# Mutating a minibinder against the heme oxygenase BphO

The target is the bacteriophytochrome heme oxygenase BphO from Nonlabens.

Target sequence: MILINNLRSRTKELHEKLDKAPHSIAIFNQNISKEYFLEILMLNYKAYLPIEKSLSMERQPISRWIEHDYFELTQRDIHLPNIESISFTPLEMIGALYVVEGSLLGGAVIGKQLSENKNLDYNINSMQFYTSSNEERRARWKATLKLLKEDYTTSEMDEIVVGAIKTFNHFINIMT

Starting binder: GLTPKQQANLRRLAELLVRVDALAEEAKRESNPEKKRRAMRYVRLFYEASKNPDLLPAAEIAYERIVAILAEPN

Co-folded model of the target and the binder:
């Protein structure tokens, strides 16, 4: 409880900056062409892949959903030529996990809107990045909340927040 | 296929795993509940990081923190 309040308050401005990024806004307000959706997939792959490679995740990485979608649309594998190394301490990994897993619910909102759009020139229902199981997304977020509700010292919370900030900054650098 | 760096990391992780298994048993016997809670957290974080050889630096940090916490006076 105390940790999650610290995370929310101390990353609020970064979260708002990310929400205002052009690609975040455009996905809600326009028919998204196949070409633009592929750009969105590539930007999100650059965002998630380096973070997820630096985390120990028990569940399928979000970047794997992006790989699926890119292949489904292009019949080619998505590639990053140079993967930026992002290192975390064990506590910073918890902060990074908060950001990555916390994005699942926002992604589900986008998925619902895309699924309701009948003007798309590609089959959104065969995609995974925004449209994989909402039940799985909620279960993953619930598991993350359980970890965040453990007792942490002030010093431990500060280190966890650093991990979240590093992750948000990486996402912002990619999305702006 | 594992890279030579990943193979070296796995060998180091195997050494650390033996040590952390022993420290985990020591931590479970710790009488100071806050010291025990802190040490057991890093035991769990070590085991999570140890699943991926590329996360050896994080596993090393977790190991060092377990040692330091258990060495604290009660």

Every structure and outcome here comes from computer prediction, and none from a laboratory measurement.

## Round 1: Arg37 to Ile

Arg37, in the binder's second helix, rests against target Asp151 and hydrogen-bonds to its backbone. With isoleucine there, the design ranks far worse than the starting binder, our baseline. The prediction cannot place the variant reliably. Isoleucine has no side-chain donor for that hydrogen bond, which probably contributes.

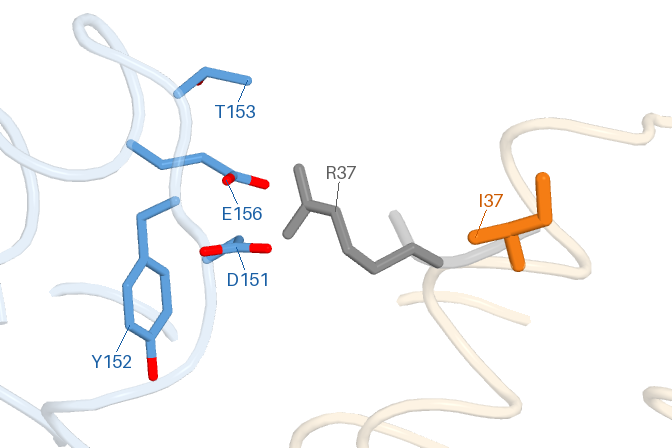
Arg37 to Ile, with the old side chain in gray, the new one in orange, and target Asp151, Tyr152, Thr153 and Glu156 in blue. Only one of the repeated predictions is pictured each time, with dashes for its possible hydrogen bonds; the text counts only contacts that most of the models share.

## Round 2: Arg65 to Phe

From the binder's third helix, Arg65 forms a salt bridge with target Glu159. Computed binding drops sharply with phenylalanine, and no dependable arrangement of the complex emerges. A neutral ring cannot pair with a carboxylate, so the charge is likely important.

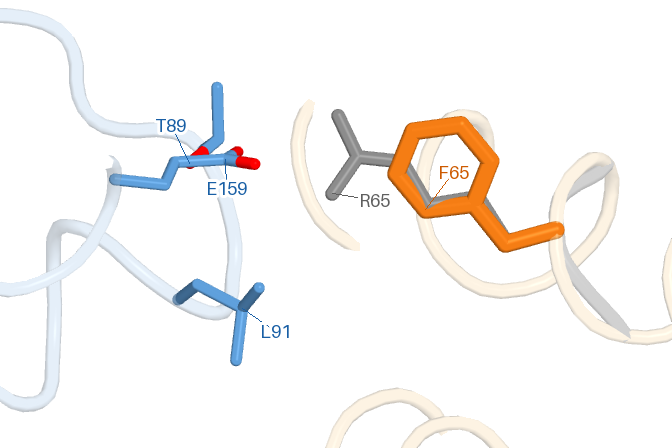
Arg65 to Phe, overlaid on the baseline pose beside target Thr89, Leu91 and Glu159.

## Round 3: Tyr42 to Phe

Binder Tyr42, in helix 2, lies against target Leu91, and this mutation removes only its hydroxyl. The modelled interaction gets much weaker, leaving the binder's position uncertain. The contacts do not explain this, since phenylalanine keeps the ring.

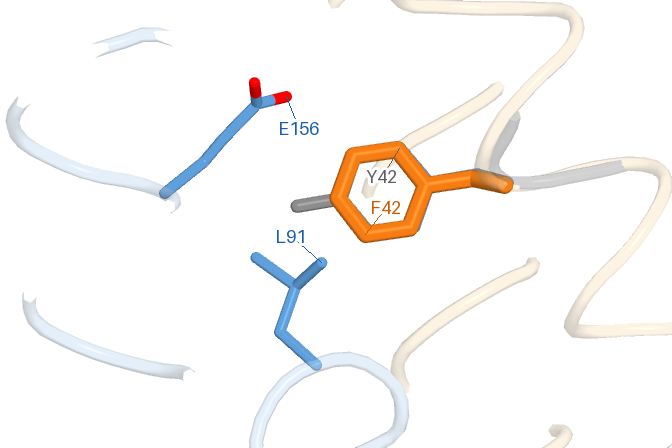
Tyr42 to Phe, overlaid on the baseline pose with target Leu91 and Glu156.

## Round 4: Lys51 to Asn

Lys51, late in binder helix 2, only grazes target Ser56 and Glu58. The asparagine variant ranks worse. Asn51 finds no lasting partner, and binder Glu48 loses its backbone hydrogen bond to target Ser56. The lysine may help by offsetting the negative charges of binder Glu48 and target Glu58.

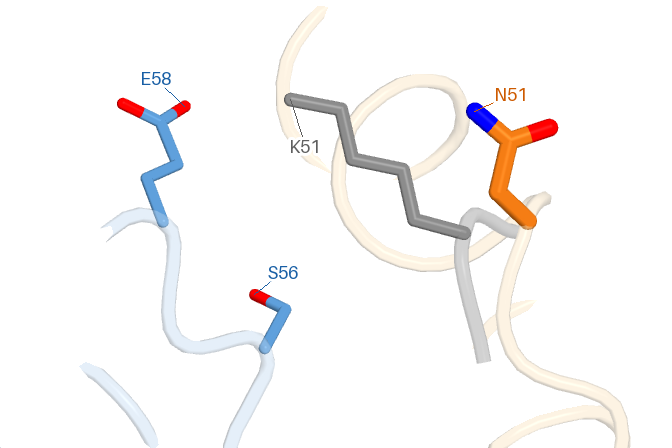
Lys51 to Asn near target Ser56 and Glu58.

## Round 5: Arg44 to Tyr

Binder Arg44, in helix 2, makes a salt bridge to target Glu150. With tyrosine, computed binding goes down. The ring makes no consistent contact, although binder Arg37 now pairs with target Glu156 and binder Ala62 meets target Pro90. These gains apparently fail to make up for the lost bridge.

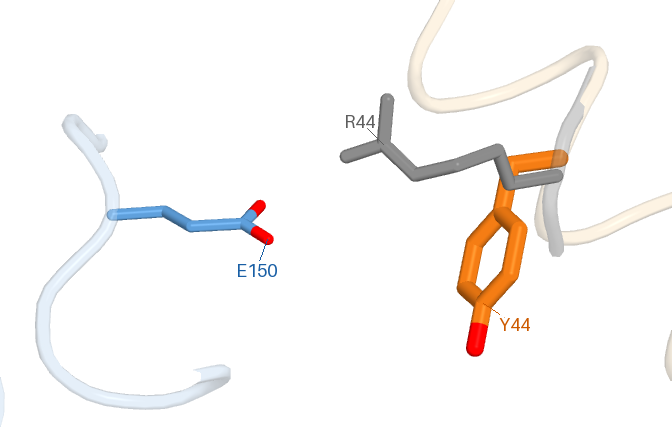
Arg44 to Tyr beside target Glu150.

## Round 6: Arg38 to Tyr

Arg38, also in binder helix 2, brushes target Glu156. The modelled interaction weakens when it becomes tyrosine. The ring settles against target Thr153 and binder Tyr42 hydrogen-bonds to Glu156, but binder Arg37 stops packing against target Asp151. That loss, or the removal of positive charge near an acidic patch, may outweigh the new contacts.

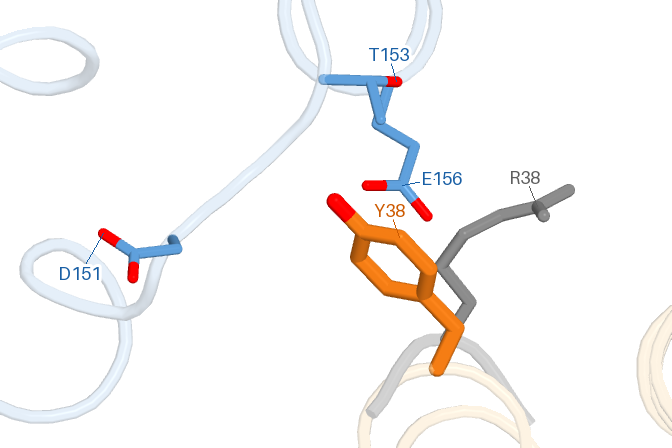
Arg38 to Tyr with target Asp151, Thr153 and Glu156.

## Round 7: Leu55 to Ala

The binder's Leu55, in the loop between helices 2 and 3, covers target Ser54, Ser56 and Met93. Shortening it to alanine makes the design rank worse. Ala55 just skims target Lys53 and Ser54. Binder Asn52 gains hydrogen bonds to the backbone of target Lys53 and Leu55, and binder Ala62 reaches target Pro90, while binder Arg37 loses its packing against target Asp151. The leucine's bulk seems worth more than this rearrangement returns.

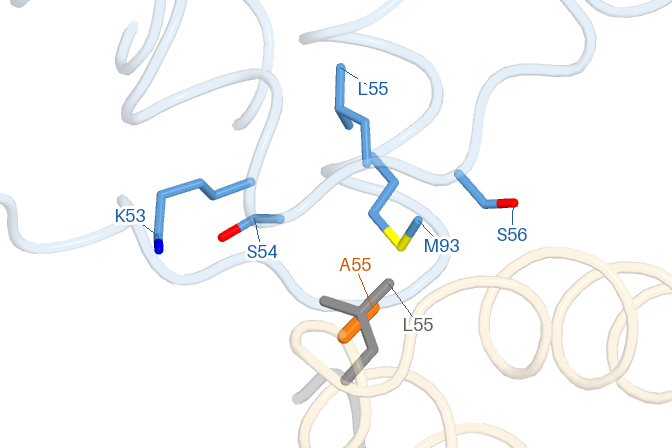
Binder Leu55 to Ala with target Lys53, Ser54, Ser56 and Met93.

## Round 8: Arg41 to Lys

Arg41, in binder helix 2, forms salt bridges with target Glu150 and Glu156, hydrogen-bonds to the backbone of Asp151 and leans on Tyr152. Lysine sends computed binding far down. It retains all of these contacts except the bridge to Glu150. Charge alone thus appears insufficient: arginine's broad guanidinium group can probably span the glutamates in a way that lysine's compact amine cannot.

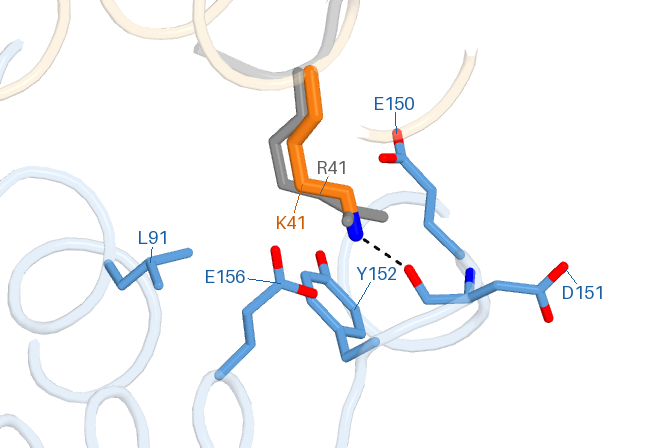
Arg41 to Lys among target Glu150, Asp151, Tyr152 and Glu156.

## Round 9: Leu45 to Gly

Binder Leu45, in helix 2, sits against target Pro90. The glycine variant ranks far worse and has no trustworthy placement on the target. Glycine removes the nonpolar side chain and tends to destabilize helices, and either effect could be responsible.

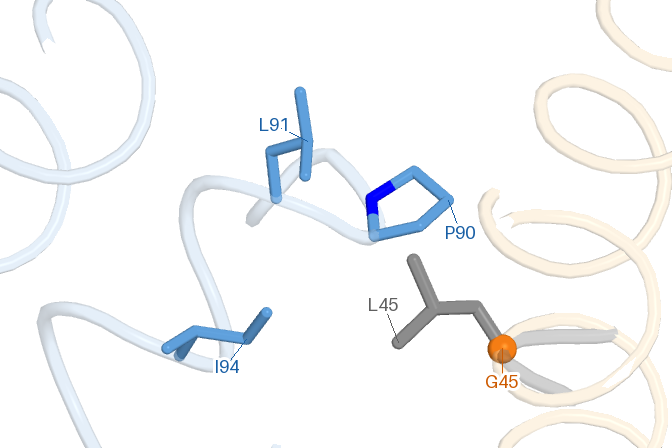
Leu45 to Gly, overlaid on the baseline pose with target Pro90, Leu91 and Ile94.

## Round 10: Ala58 to Trp

Ala58, in binder helix 3, also touches target Pro90. Tryptophan makes the modelled interaction much weaker, and how the chains meet becomes unclear. The helix likely approaches the proline too closely to admit an indole ring.

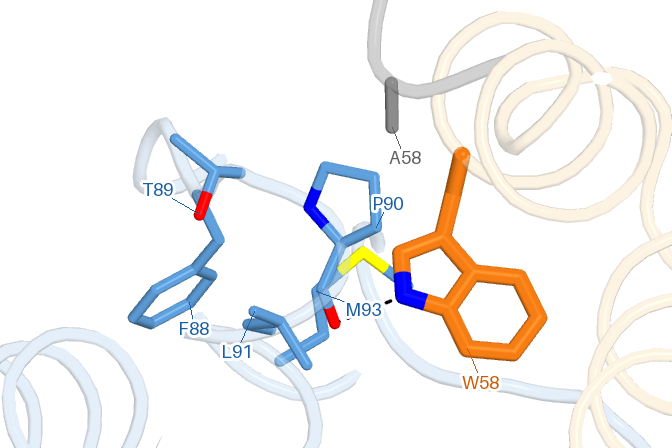
Ala58 to Trp near target Phe88, Thr89, Pro90 and Met93.

## Round 11: Arg37 to Asn

Binder Arg37, which hydrogen-bonds to the backbone of target Asp151, now becomes a short polar residue. Computed binding falls, though less than with isoleucine. Asn37 hardly reaches Asp151, and the hydrogen bond is gone. Together, the variants suggest that this position needs length as well as a donor, and perhaps positive charge.

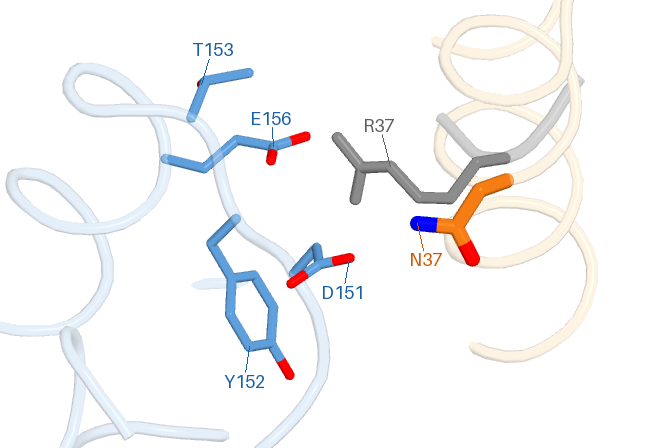
Arg37 to Asn with target Asp151, Tyr152, Thr153 and Glu156.

## Round 12: Gln7 to Arg

Gln7, in binder helix 1, has no persistent contact with the target. With arginine the design ranks better, so this mutation is carried forward into a new baseline. Arg7 does not engage the target either, and the contacts leave the gain unexplained.

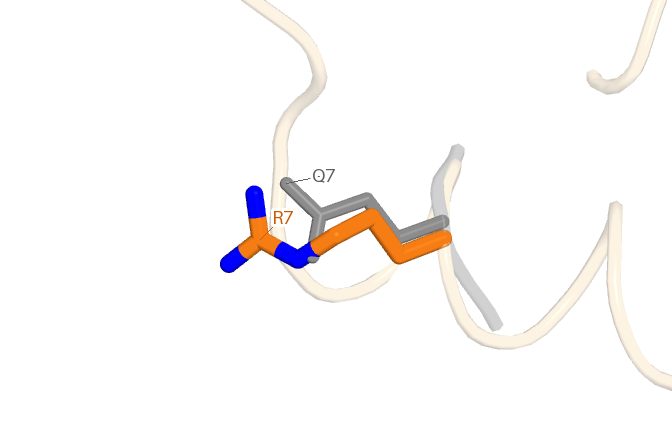
Gln7 to Arg, with no target residue near enough to be drawn.

## Round 13: Glu48 to Tyr

Binder Glu48, in helix 2, hydrogen-bonds through its backbone to target Ser56, while its side chain lies near the like-charged target Glu58. Against the Arg7 baseline, tyrosine lowers computed binding steeply. The complex is too uncertain to read contacts from, but removing the negative charge is evidently not sufficient.

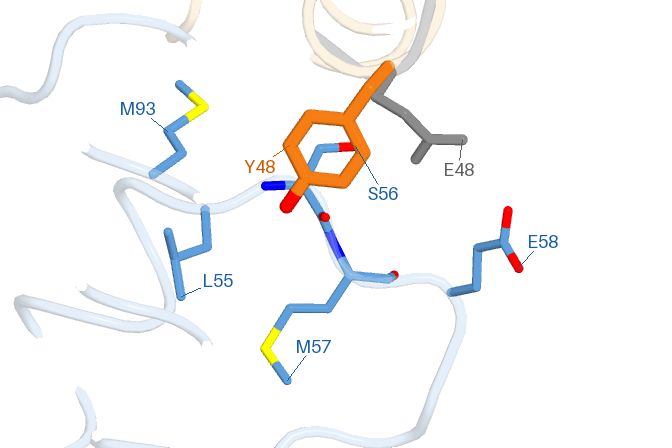
Glu48 to Tyr, overlaid on the baseline pose with target Leu55, Ser56, Glu58 and Met93.

## Round 14: Glu48 to Trp

The same binder glutamate, beside target Ser56 and Glu58, now becomes tryptophan. The modelled interaction gets stronger, and Trp48 joins Arg7 in the baseline.

Trp48 nestles against target Leu55, Met93, Ile94 and Leu97 and hydrogen-bonds to the backbone of that Leu55. Binder Asn52 gains a hydrogen bond to the backbone of target Lys53, binder Ala62 meets target Pro90, and the binder's own Leu55 leaves target Met93. Tyrosine is also aromatic and uncharged, so the benefit probably lies in the particular fit of the indole, which can cover a hydrophobic patch while offering its NH to a backbone carbonyl.

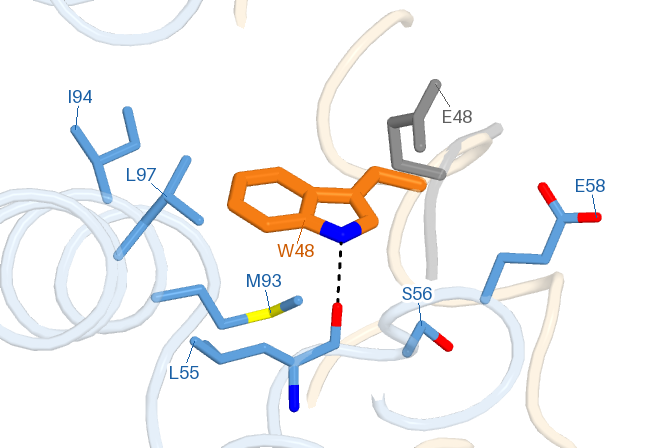
Glu48 to Trp among target Leu55, Met93, Ile94 and Leu97.

## Round 15: Ala58 to Tyr

Tyrosine replaces binder Ala58, whose methyl group faces target Pro90. The design ranks far below the baseline, with no convincing bound arrangement. As with tryptophan at this position, crowding by a large ring is the likely cause.

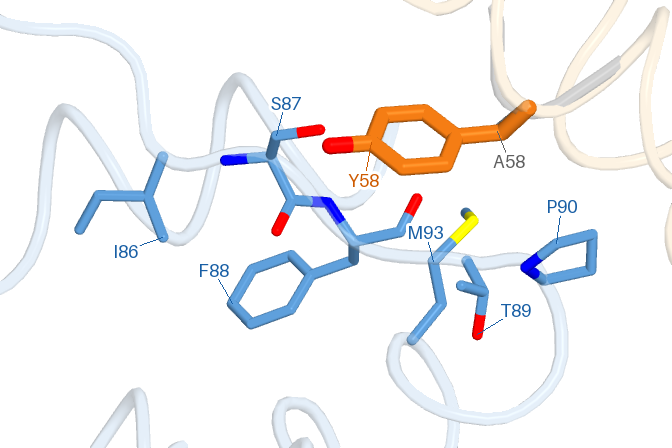
Ala58 to Tyr, overlaid on the baseline pose near target Phe88, Thr89, Pro90 and Met93.

## Round 16: Leu45 to Met

In the current baseline, binder Leu45 contacts target Pro90, Leu91 and Ile94. Methionine weakens the modelled interaction greatly. Met45 keeps Pro90 and Ile94 but misses Leu91. Binder Trp48 gains a backbone hydrogen bond to target Ser56 yet loses Ile94 and Leu97, and binder Asn52 no longer bonds to target Lys53. Leucine's branched shape may both fill its own site and help seat the tryptophan a helical turn away.

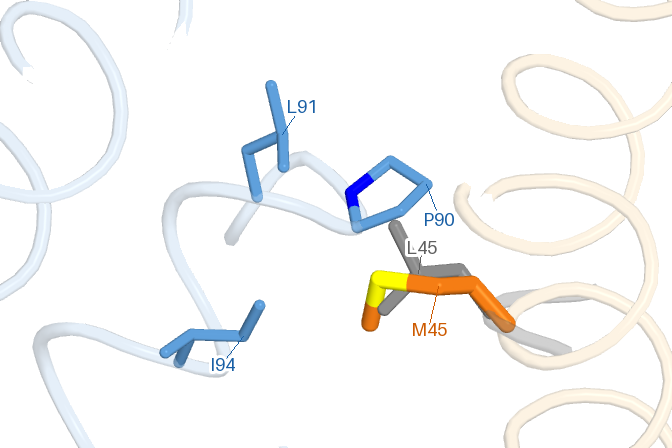
Leu45 to Met with target Pro90, Leu91 and Ile94.

## The final design

The best design carries Gln7 to Arg and Glu48 to Trp. It ranks far better than the starting binder, and its interface is predicted with confidence.

Final sequence: GLTPKQRANLRRLAELLVRVDALAEEAKRESNPEKKRRAMRYVRLFYWASKNPDLLPAAEIAYERIVAILAEPN

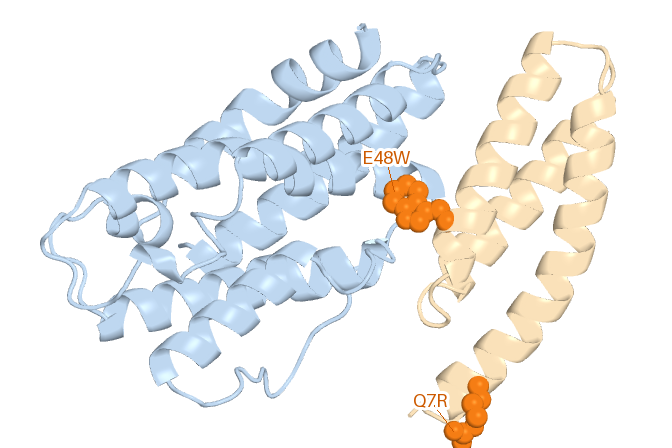
The final complex, with the target in pale blue, the binder in pale orange, and binder Arg7 and Trp48 as orange spheres.

## What BphO wants from a binder

The predictions favor arginines facing the target's acidic stretch: binder Arg37 at Asp151, Arg41 between Glu150 and Glu156, Arg44 at Glu150, and Arg65 at Glu159. Every replacement tried at these positions lowers computed binding, even lysine at 41.

On the target's nonpolar surface, they favor closely matched shapes. Binder position 45 suits a branched leucine against target Pro90, Leu91 and Ile94, and position 48 suits tryptophan against target Leu55, Met93, Ile94 and Leu97. A small residue at binder position 58 fits against target Pro90, which binder Ile61 and Ala62 also touch. The predictions further prefer the binder's Tyr42 and loop Leu55, its peripheral Arg38 and Lys51, and Arg7, which makes no steady contact.

They argue against large rings at binder position 58, tyrosine at 48, trimming the interface leucines, and giving up positive charge near the target's carboxylates. Even conservative swaps deserve caution, since phenylalanine at 42 and methionine at 45 each make the modelled interaction far weaker.